# Nanobody substitutions against an actinomycete anti-sigma factor antagonist

The starting design is a nanobody (VHH) that sits across a largely helical face of an anti-sigma factor antagonist from Actinomycetes. All structures here are predicted, and every binding outcome is calculated from them rather than measured.

Target sequence: MIFRVLSGTSPARPGEVPVVQVTGELDFHNAARLREALVAIHVDSGKGLVLDLSELTYCDSTGITVLIGVHQRAEAAGGRLVLAAMNTELSRTFAMIGLDQIFSTEPSVEGAVERLESAG

Starting nanobody: EVQLVESGGGLVQAGGFLRLSCELRGSISSFGVDAWFRQAPGKEREFVAGMLGIPYAAEFVKGRFTISRDNAKSTVYLQMSSLKPEDTAIYFCARIDMRSGGGRRPLDTYWGRGTQVTVSS

Structure prediction before any mutation:
Amino acid sequence: MIFRVLSGTSPARPGEVPVVQVTGELDFHNAARLREALVAIHVDSGKGLVLDLSELTYCDSTGITVLIGVHQRAEAAGGRLVLAAMNTELSRTFAMIGLDQIFSTEPSVEGAVERLESAG
Amino acid sequence: EVQLVESGGGLVQAGGFLRLSCELRGSISSFGVDAWFRQAPGKEREFVAGMLGIPYAAEFVKGRFTISRDNAKSTVYLQMSSLKPEDTAIYFCARIDMRSGGGRRPLDTYWGRGTQVTVSS
Repeated sequence: MIFRVLSGTSPARPGEVPVVQVTGELDFHNAARLREALVAIHVDSGKGLVLDLSELTYCDSTGITVLIGVHQRAEAAGGRLVLAAMNTELSRTFAMIGLDQIFSTEPSVEGAVERLESAG
Repeated sequence: EVQLVESGGGLVQAGGFLRLSCELRGSISSFGVDAWFRQAPGKEREFVAGMLGIPYAAEFVKGRFTISRDNAKSTVYLQMSSLKPEDTAIYFCARIDMRSGGGRRPLDTYWGRGTQVTVSS
């Protein structure tokens, strides 16, 4: 699993919404590193966060637990987490375990950024 | 062979409390989601609350219902408070096997038979 913080600016729409891309597999071996990175970004931004999942191919139970925890911390702080561009099989998994009712999701990173910029 | 056995449903007046139990019997992977779903007459089954290491719940029950697990008894609970007539439904427990993880193939899911909750106004 590789992750990097992209600038909070979409190439087409300058802004301050942070975007973090998660690539490959999110699992037991790397989930804690993502959690720590996302906590730091949320504190710095004081706002919403977009996770770009377009290159995320697999997520085990440990990885999913981290995402739930980040979501809950964001909500407790008055912020929002949006998951963008999940593949079909991962979306199906989230629906089966009820997480489609929990997470804000968008089919694209651009749409997720727009959603956060337009939310009051 | 996995079996889920719900109990604790019944008739309760609005504002009341119930605790649902789901005993998980059989060989169950340690990598999974414990969940509660519900289905009211004429409606589709909808997610209520789940637990994957940590609990989470649908927005419409947030703050009123709490999922928990007693590992020693292999039992999952749904503590229900501030019950409303709209909560009237059959409540199902489920175990969703996450051993293979998500994103590659459908998950094995096991359902209980359900327990009726009726909330009178």

Numbering is sequential along each chain and follows no antibody scheme. In CDR2, the binder's Leu52 and Ile54 lie along the target helix bearing Ser61, Ile64, Thr65 and Ile68, with binder Tyr56 nearby. Binder Val33, Phe47 and Ile96 gather around target Ile97, while CDR3 reaches toward target Glu25 and Tyr58. Each design is compared with its parent, the best design so far, and substitutions always refer to the binder.

## The loops around target Ser61 and Ile68

Leu52Thr/Leu107Arg ranks about level with the parent and is not kept. Thr52 gives up leucine's contact with target Ser61 but lies against Ile64 and hydrogen-bonds to Thr65. In CDR3, Arg107 adds a hydrogen bond to target Thr93 and reaches Tyr58. Binder Ser100 and Gly102 lose their backbone hydrogen bonds to target Tyr58 and Cys59, so gains and losses may cancel.

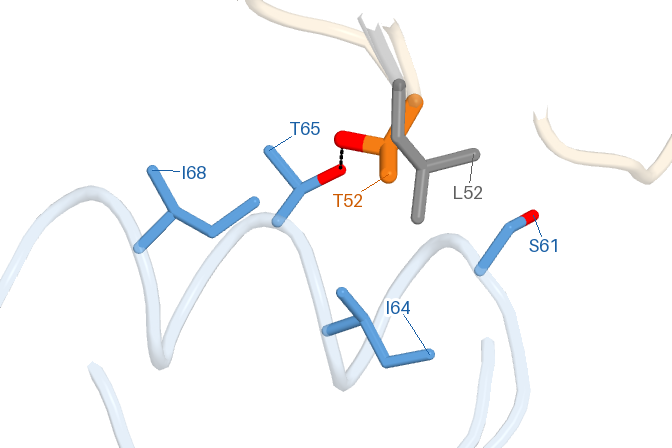
Leu52Thr beside target Ser61, Ile64, Thr65 and Ile68, with the old side chain gray, the new one orange and target residues blue. Here and below, any dashes link polar atoms that lie close in one sampled model; the text follows the consensus of the predictions, so the two can differ.

Phe31Tyr leaves predicted affinity essentially unchanged, and the parent stays. Either ring at this CDR1 position only grazes target Ser61, so the added hydroxyl seems to have no partner.

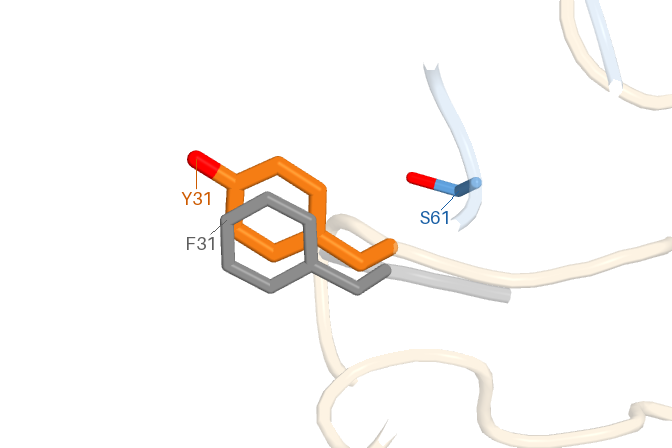
Phe31Tyr near target Ser61.

Tyr56Asn/Pro106Phe is far less likely to bind, by the model, which cannot place this design reliably. In the parent, Tyr56 rests among target Ile68, Leu99 and Ile102 and hydrogen-bonds to the backbone of Ile97, whereas CDR3 Pro106 only brushes target Glu89. Removing the ring from that hydrophobic patch is the likelier cause, though the pair does not separate the effects.

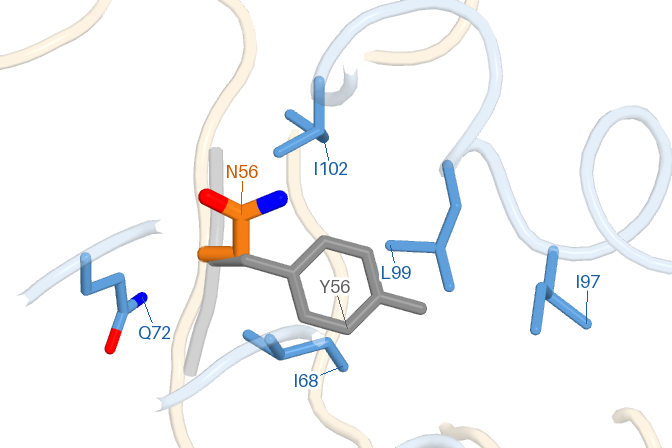
Tyr56Asn laid onto the parent's pose, with target Ile68, Gln72, Ile97, Leu99 and Ile102.

## Target Thr65 and the Glu89 helix

Gly53Glu/Arg105Leu ranks better and becomes the parent. Gly53 has no steady contact, but Glu53 lies against target Thr65. In CDR3, Arg105 hardly meets target Glu89, despite their opposite charges; Leu105 rests against Glu89 and Arg92, and its backbone hydrogen-bonds to Glu89. Leucine may suit the aliphatic stems of these charged residues, but either substitution could supply the gain.

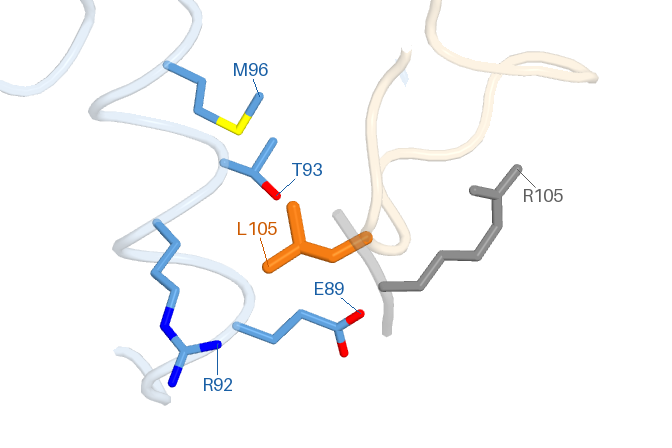
Arg105Leu beside target Glu89, Arg92, Thr93 and Met96.

Gly101Asn makes no real difference to the ranking and is set aside. This CDR3 glycine only skims target Tyr58, Asp60 and Ser61, and asparagine finds no steady partner, so little appears to be at stake in this pose.

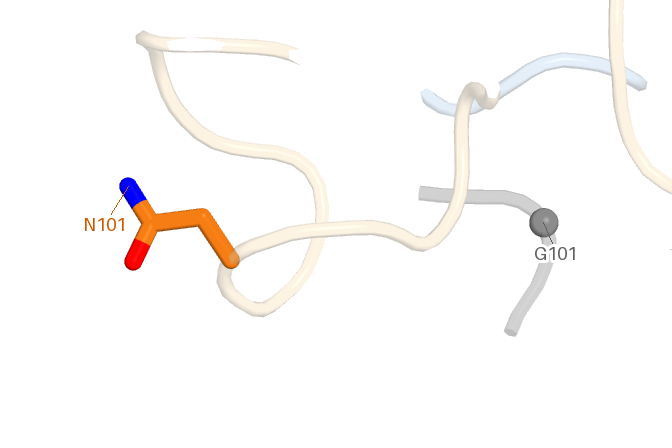
Gly101Asn with the parent laid onto the new pose, and no target residue close enough to draw.

With Ile54Thr/Leu105Ile, predicted affinity is much lower. Ile54 covers target Thr65 and Ile68, while the smaller, polar Thr54 keeps only a faint touch on Ile68. Ile105 still meets target Glu89 and Arg92 but lacks the backbone hydrogen bond. Both lost hydrophobic cover and altered CDR3 geometry could contribute.

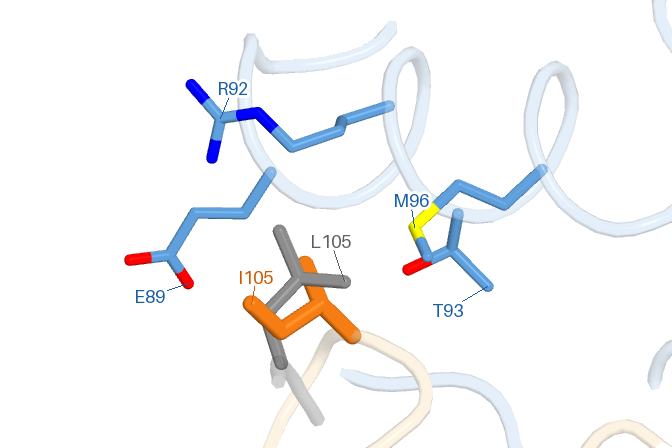
Leu105Ile beside target Glu89, Arg92, Thr93 and Met96.

## CDR1 and CDR2 along the Ser61 helix

Leu52Ala is favored by the calculation and is carried forward, joining Glu53 and Leu105. Leucine presses against target Ser61 and Ile64; alanine only lightly touches these, Thr65 and Ile68. The pose shifts: binder Phe31 gains contact with target Phe28 and a backbone hydrogen bond to Ser61, and binder Val33 reaches Ser61 too. Binder Glu59 also moves away from the like charge of target Glu75. The bulky leucine may have been preventing a better overall fit.

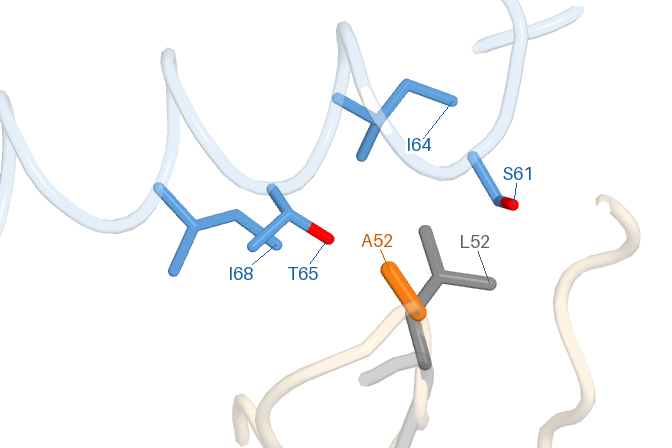
Leu52Ala beside target Ser61, Ile64, Thr65 and Ile68.

Val33Ala ranks about the same, leaving the parent in place. Ala33 keeps target Ile97 but loses Ser61, which binder Ala52 now contacts. Binder Ile96 also gains target Thr93, so neighbors seem to compensate for the smaller side chain.

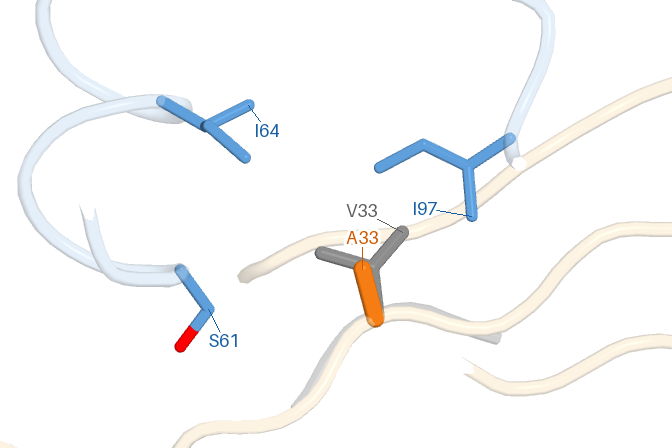
Val33Ala near target Ser61, Ile64 and Ile97.

The calculation strongly disfavors Ala52Leu/Gly103Arg. Leu52 again presses against the target's Ser61 helix, and Arg103 replaces glycine's marginal contacts with a salt bridge to target Glu25 and packing against Tyr58. However, the CDR1 contacts gained with Ala52 disappear, and binder Glu59 returns toward target Glu75. This fits leucine obstructing the shifted pose, although arginine may share the cost.

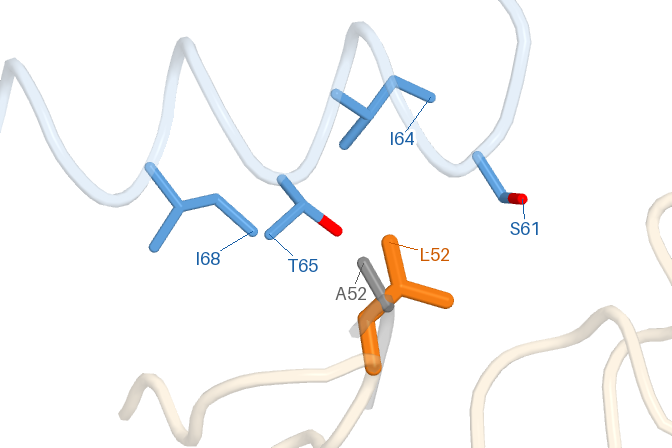
Ala52Leu beside target Ser61, Ile64, Thr65 and Ile68.

## CDR1 and CDR3 around target Phe28 and Tyr58

Phe31Trp/Gly102Ser ranks worse. Trp31 still meets target Phe28 but loses the backbone hydrogen bonds to Ser61. Ser102 lacks glycine's backbone bond to target Glu25 and merely grazes Tyr58. Binder Ser100 also lets go of target Phe28 and Asp60, suggesting that the added bulk at one or both sites unsettles neighboring hydrogen bonds.

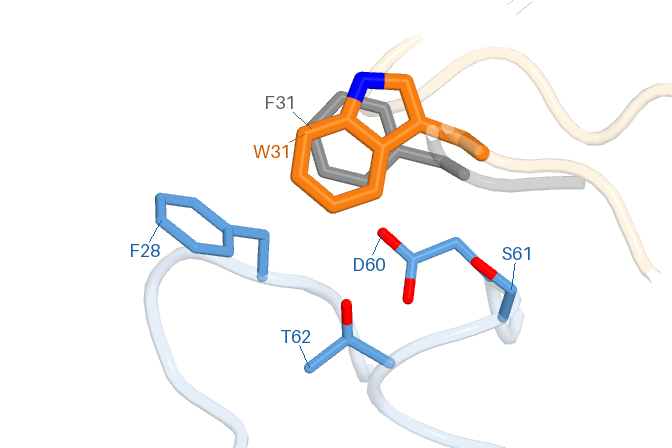
Phe31Trp near target Phe28, Asp60, Ser61 and Thr62.

Predicted affinity is lower for Gly101Asp/Leu105Val. In the current parent, the Gly101 backbone hydrogen-bonds to target Asp27, and Leu105 nestles against target Tyr58, Glu89 and Leu90. Asp101 makes no steady contact, and Val105 scarcely reaches Glu89. A carboxylate may be unwelcome near the target's acidic loop, and valine may be too short.

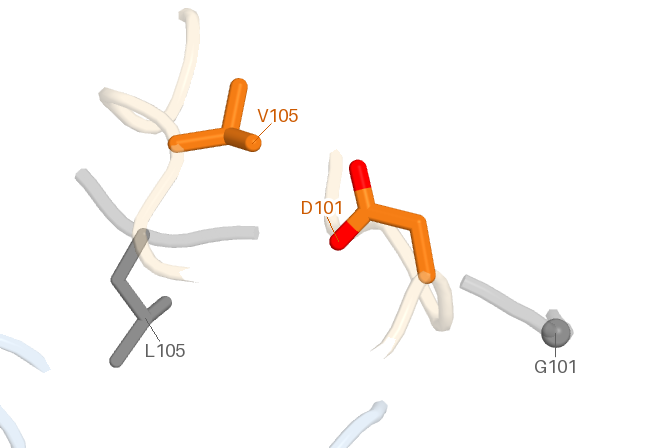
Gly101Asp/Leu105Val with the parent laid onto the new pose, and no target residue close enough to draw.

Phe31Tyr/Gly103Asn is less likely to bind, by the model. Asn103 gains packing against target Tyr58, but Tyr31 loses target Phe28 and the hydrogen bonds to Ser61, and binder Ser100 loses its bonds to target Phe28 and Asp60. Tyrosine was neutral when position 31 was barely engaged. It may matter more in the shifted pose, though Asn103 could also be responsible.

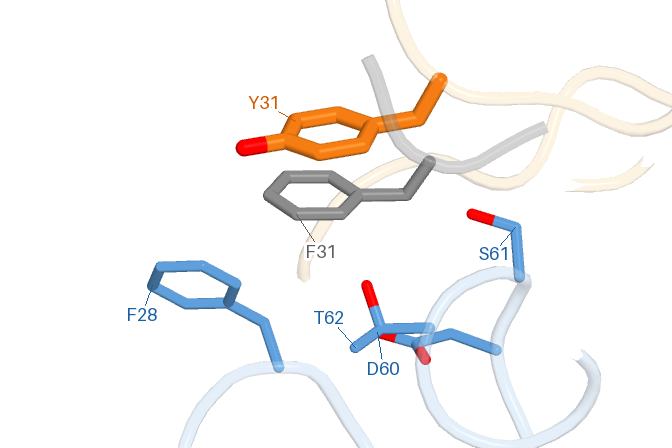
Phe31Tyr near target Phe28, Asp60, Ser61 and Thr62.

Gly32Leu ranks worse than the parent. Like glycine, this CDR1 leucine only brushes target Ser61. Meanwhile, binder Phe31 loses a hydrogen bond to that serine, and framework Phe37 leaves target Ile97. The cost seems indirect, perhaps because the loop needs glycine's small size or backbone freedom.

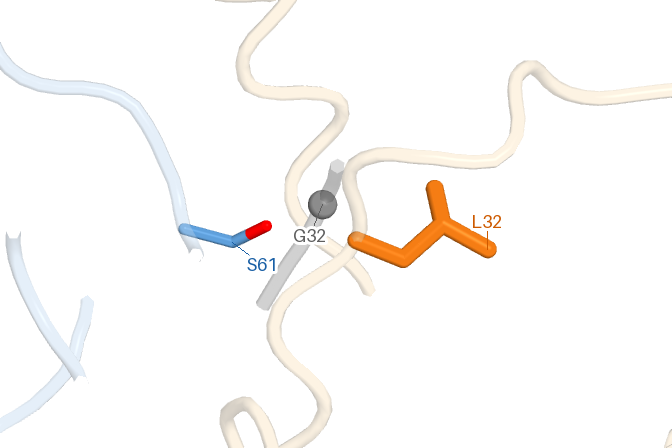
Gly32Leu near target Ser61.

For Met98Trp/Gly102Thr, predicted affinity hardly moves, and neither substitution is kept. In CDR3, Trp98 retains methionine's contacts with target Asp60, Ser61 and Ile64, adds Tyr58 and Thr93, and hydrogen-bonds to the Cys59 backbone. Thr102 loses the backbone bond to target Glu25, and binder Arg99 loses its bond to target Tyr58. The larger footprint may simply offset these losses.

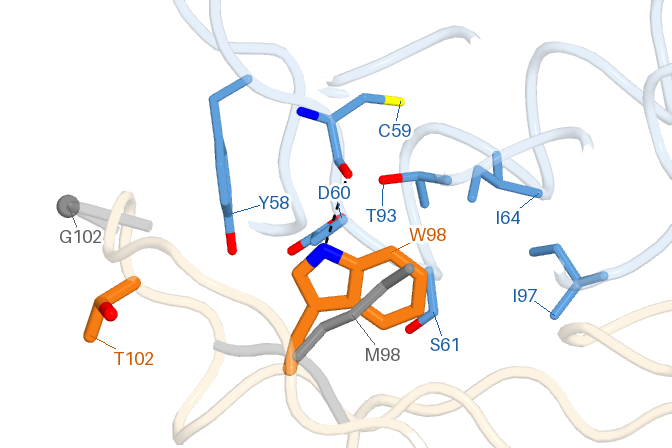
Met98Trp/Gly102Thr with target Tyr58, Cys59, Asp60, Ser61, Ile64, Thr93 and Ile97.

## Target Ile97 and the adjoining helical surface

Tyr56Asp ranks far worse, and the model finds no dependable arrangement for the complex. Aspartate replaces the ring lying among target Ile68, Leu99 and Ile102 with a short, charged group that probably cannot reach the Ile97 backbone. This lone substitution shows the prediction's dependence on Tyr56 and agrees with the earlier asparagine design.

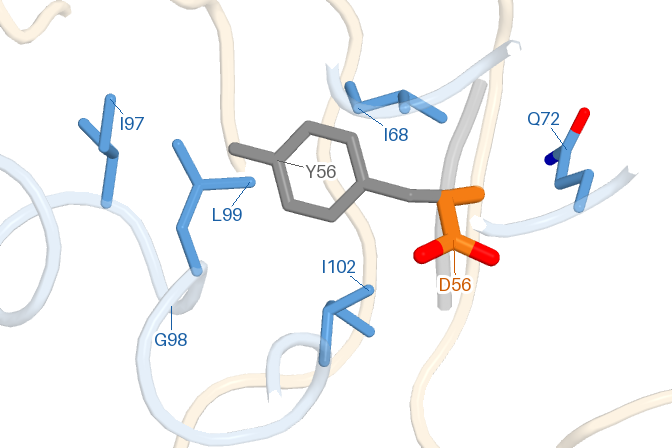
Tyr56Asp laid onto the parent's pose, with target Ile68, Gln72, Ile97, Gly98, Leu99 and Ile102.

Gly101Asn/Leu107Ile is disfavored by the calculation. Ile107 contacts target Thr93 in place of Tyr58, Asn101 loses glycine's bond to target Asp27, and binder Ser100 again releases target Phe28 and Asp60. Asn101 was neutral before the glycine had that bond, so it may now cost more, but its effect cannot be separated from that of Ile107.

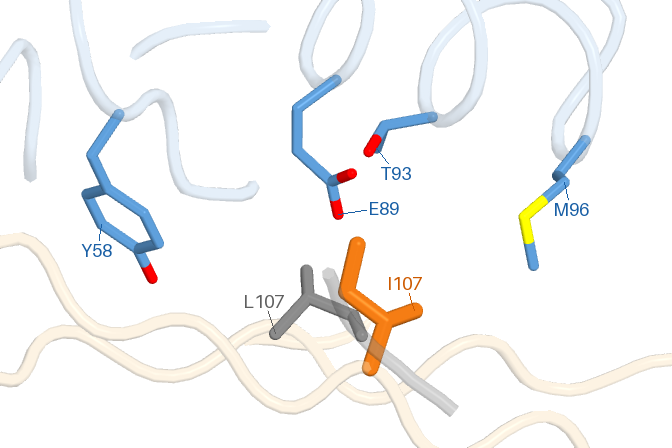
Leu107Ile near target Tyr58, Glu89, Thr93 and Met96.

Ala35Glu/Pro55Arg has much lower predicted affinity. In CDR1, Glu35 turns a slight touch on target Ile97 into firm contact, placing a charge against a hydrophobic side chain. Arg55 loses proline's backbone hydrogen bond to target Gln72 and only skims Ile68 and Gln72. Binder Tyr56 also loses its bond to target Ile97. A poorly solvated charge, a loosened CDR2 or both could explain the drop.

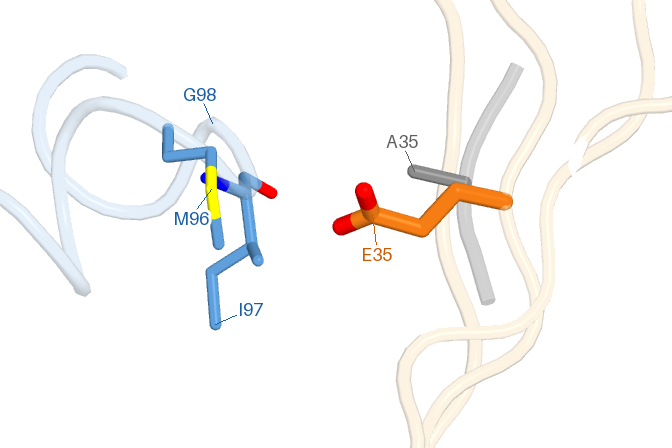
Ala35Glu near target Met96, Ile97 and Gly98.

## The complete interface

The best design overall is Leu52Ala/Gly53Glu/Arg105Leu. It ranks far better than the start, and its interface is predicted with confidence.

Final nanobody: EVQLVESGGGLVQAGGFLRLSCELRGSISSFGVDAWFRQAPGKEREFVAGMAEIPYAAEFVKGRFTISRDNAKSTVYLQMSSLKPEDTAIYFCARIDMRSGGGRLPLDTYWGRGTQVTVSS

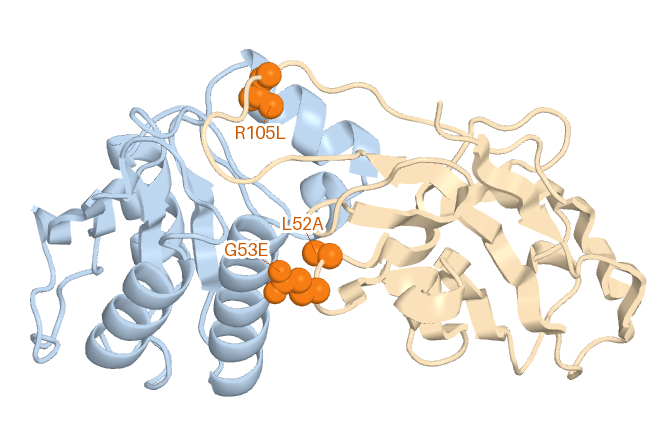
The final complex, with the target pale blue, the binder pale orange and the side chains that differ from the start shown as orange spheres.

The predictions favor hydrophobic cover of the target's helices. Binder Tyr56 has the clearest support, supplying a ring for target Ile68, Leu99 and Ile102 and a hydrogen bond to the Ile97 backbone. Binder Val33, Phe37, Phe47 and Ile96 surround target Ile97, with alanine tolerated at 33. In CDR2, a small side chain is favored at 52, followed by Glu53 hydrogen-bonding to target Thr62, hydrophobic Ile54 against Thr65 and Ile68, and Pro55 beside Gln72.

On the other side, the favored pose places binder Phe31 against target Phe28 and keeps glycine at binder position 32. Binder Met98 covers target Asp60, Ser61 and Ile64, and Leu105 reaches target Tyr58, Glu89 and Leu90. Binder residues 99 to 102, small apart from Arg99, hydrogen-bond to the target's loops, largely through backbone atoms. Support for Glu53, Ile54, Pro55, Leu105 and the CDR3 glycines comes mainly from paired substitutions and is less certain.

The calculations argue against short polar residues at binder position 56 and leucine at 32 or 52, and more tentatively against charge beside target Ile97 or β-branched residues at binder position 105. They favor preserving the fit of the surrounding loops over adding an isolated contact, even a salt bridge.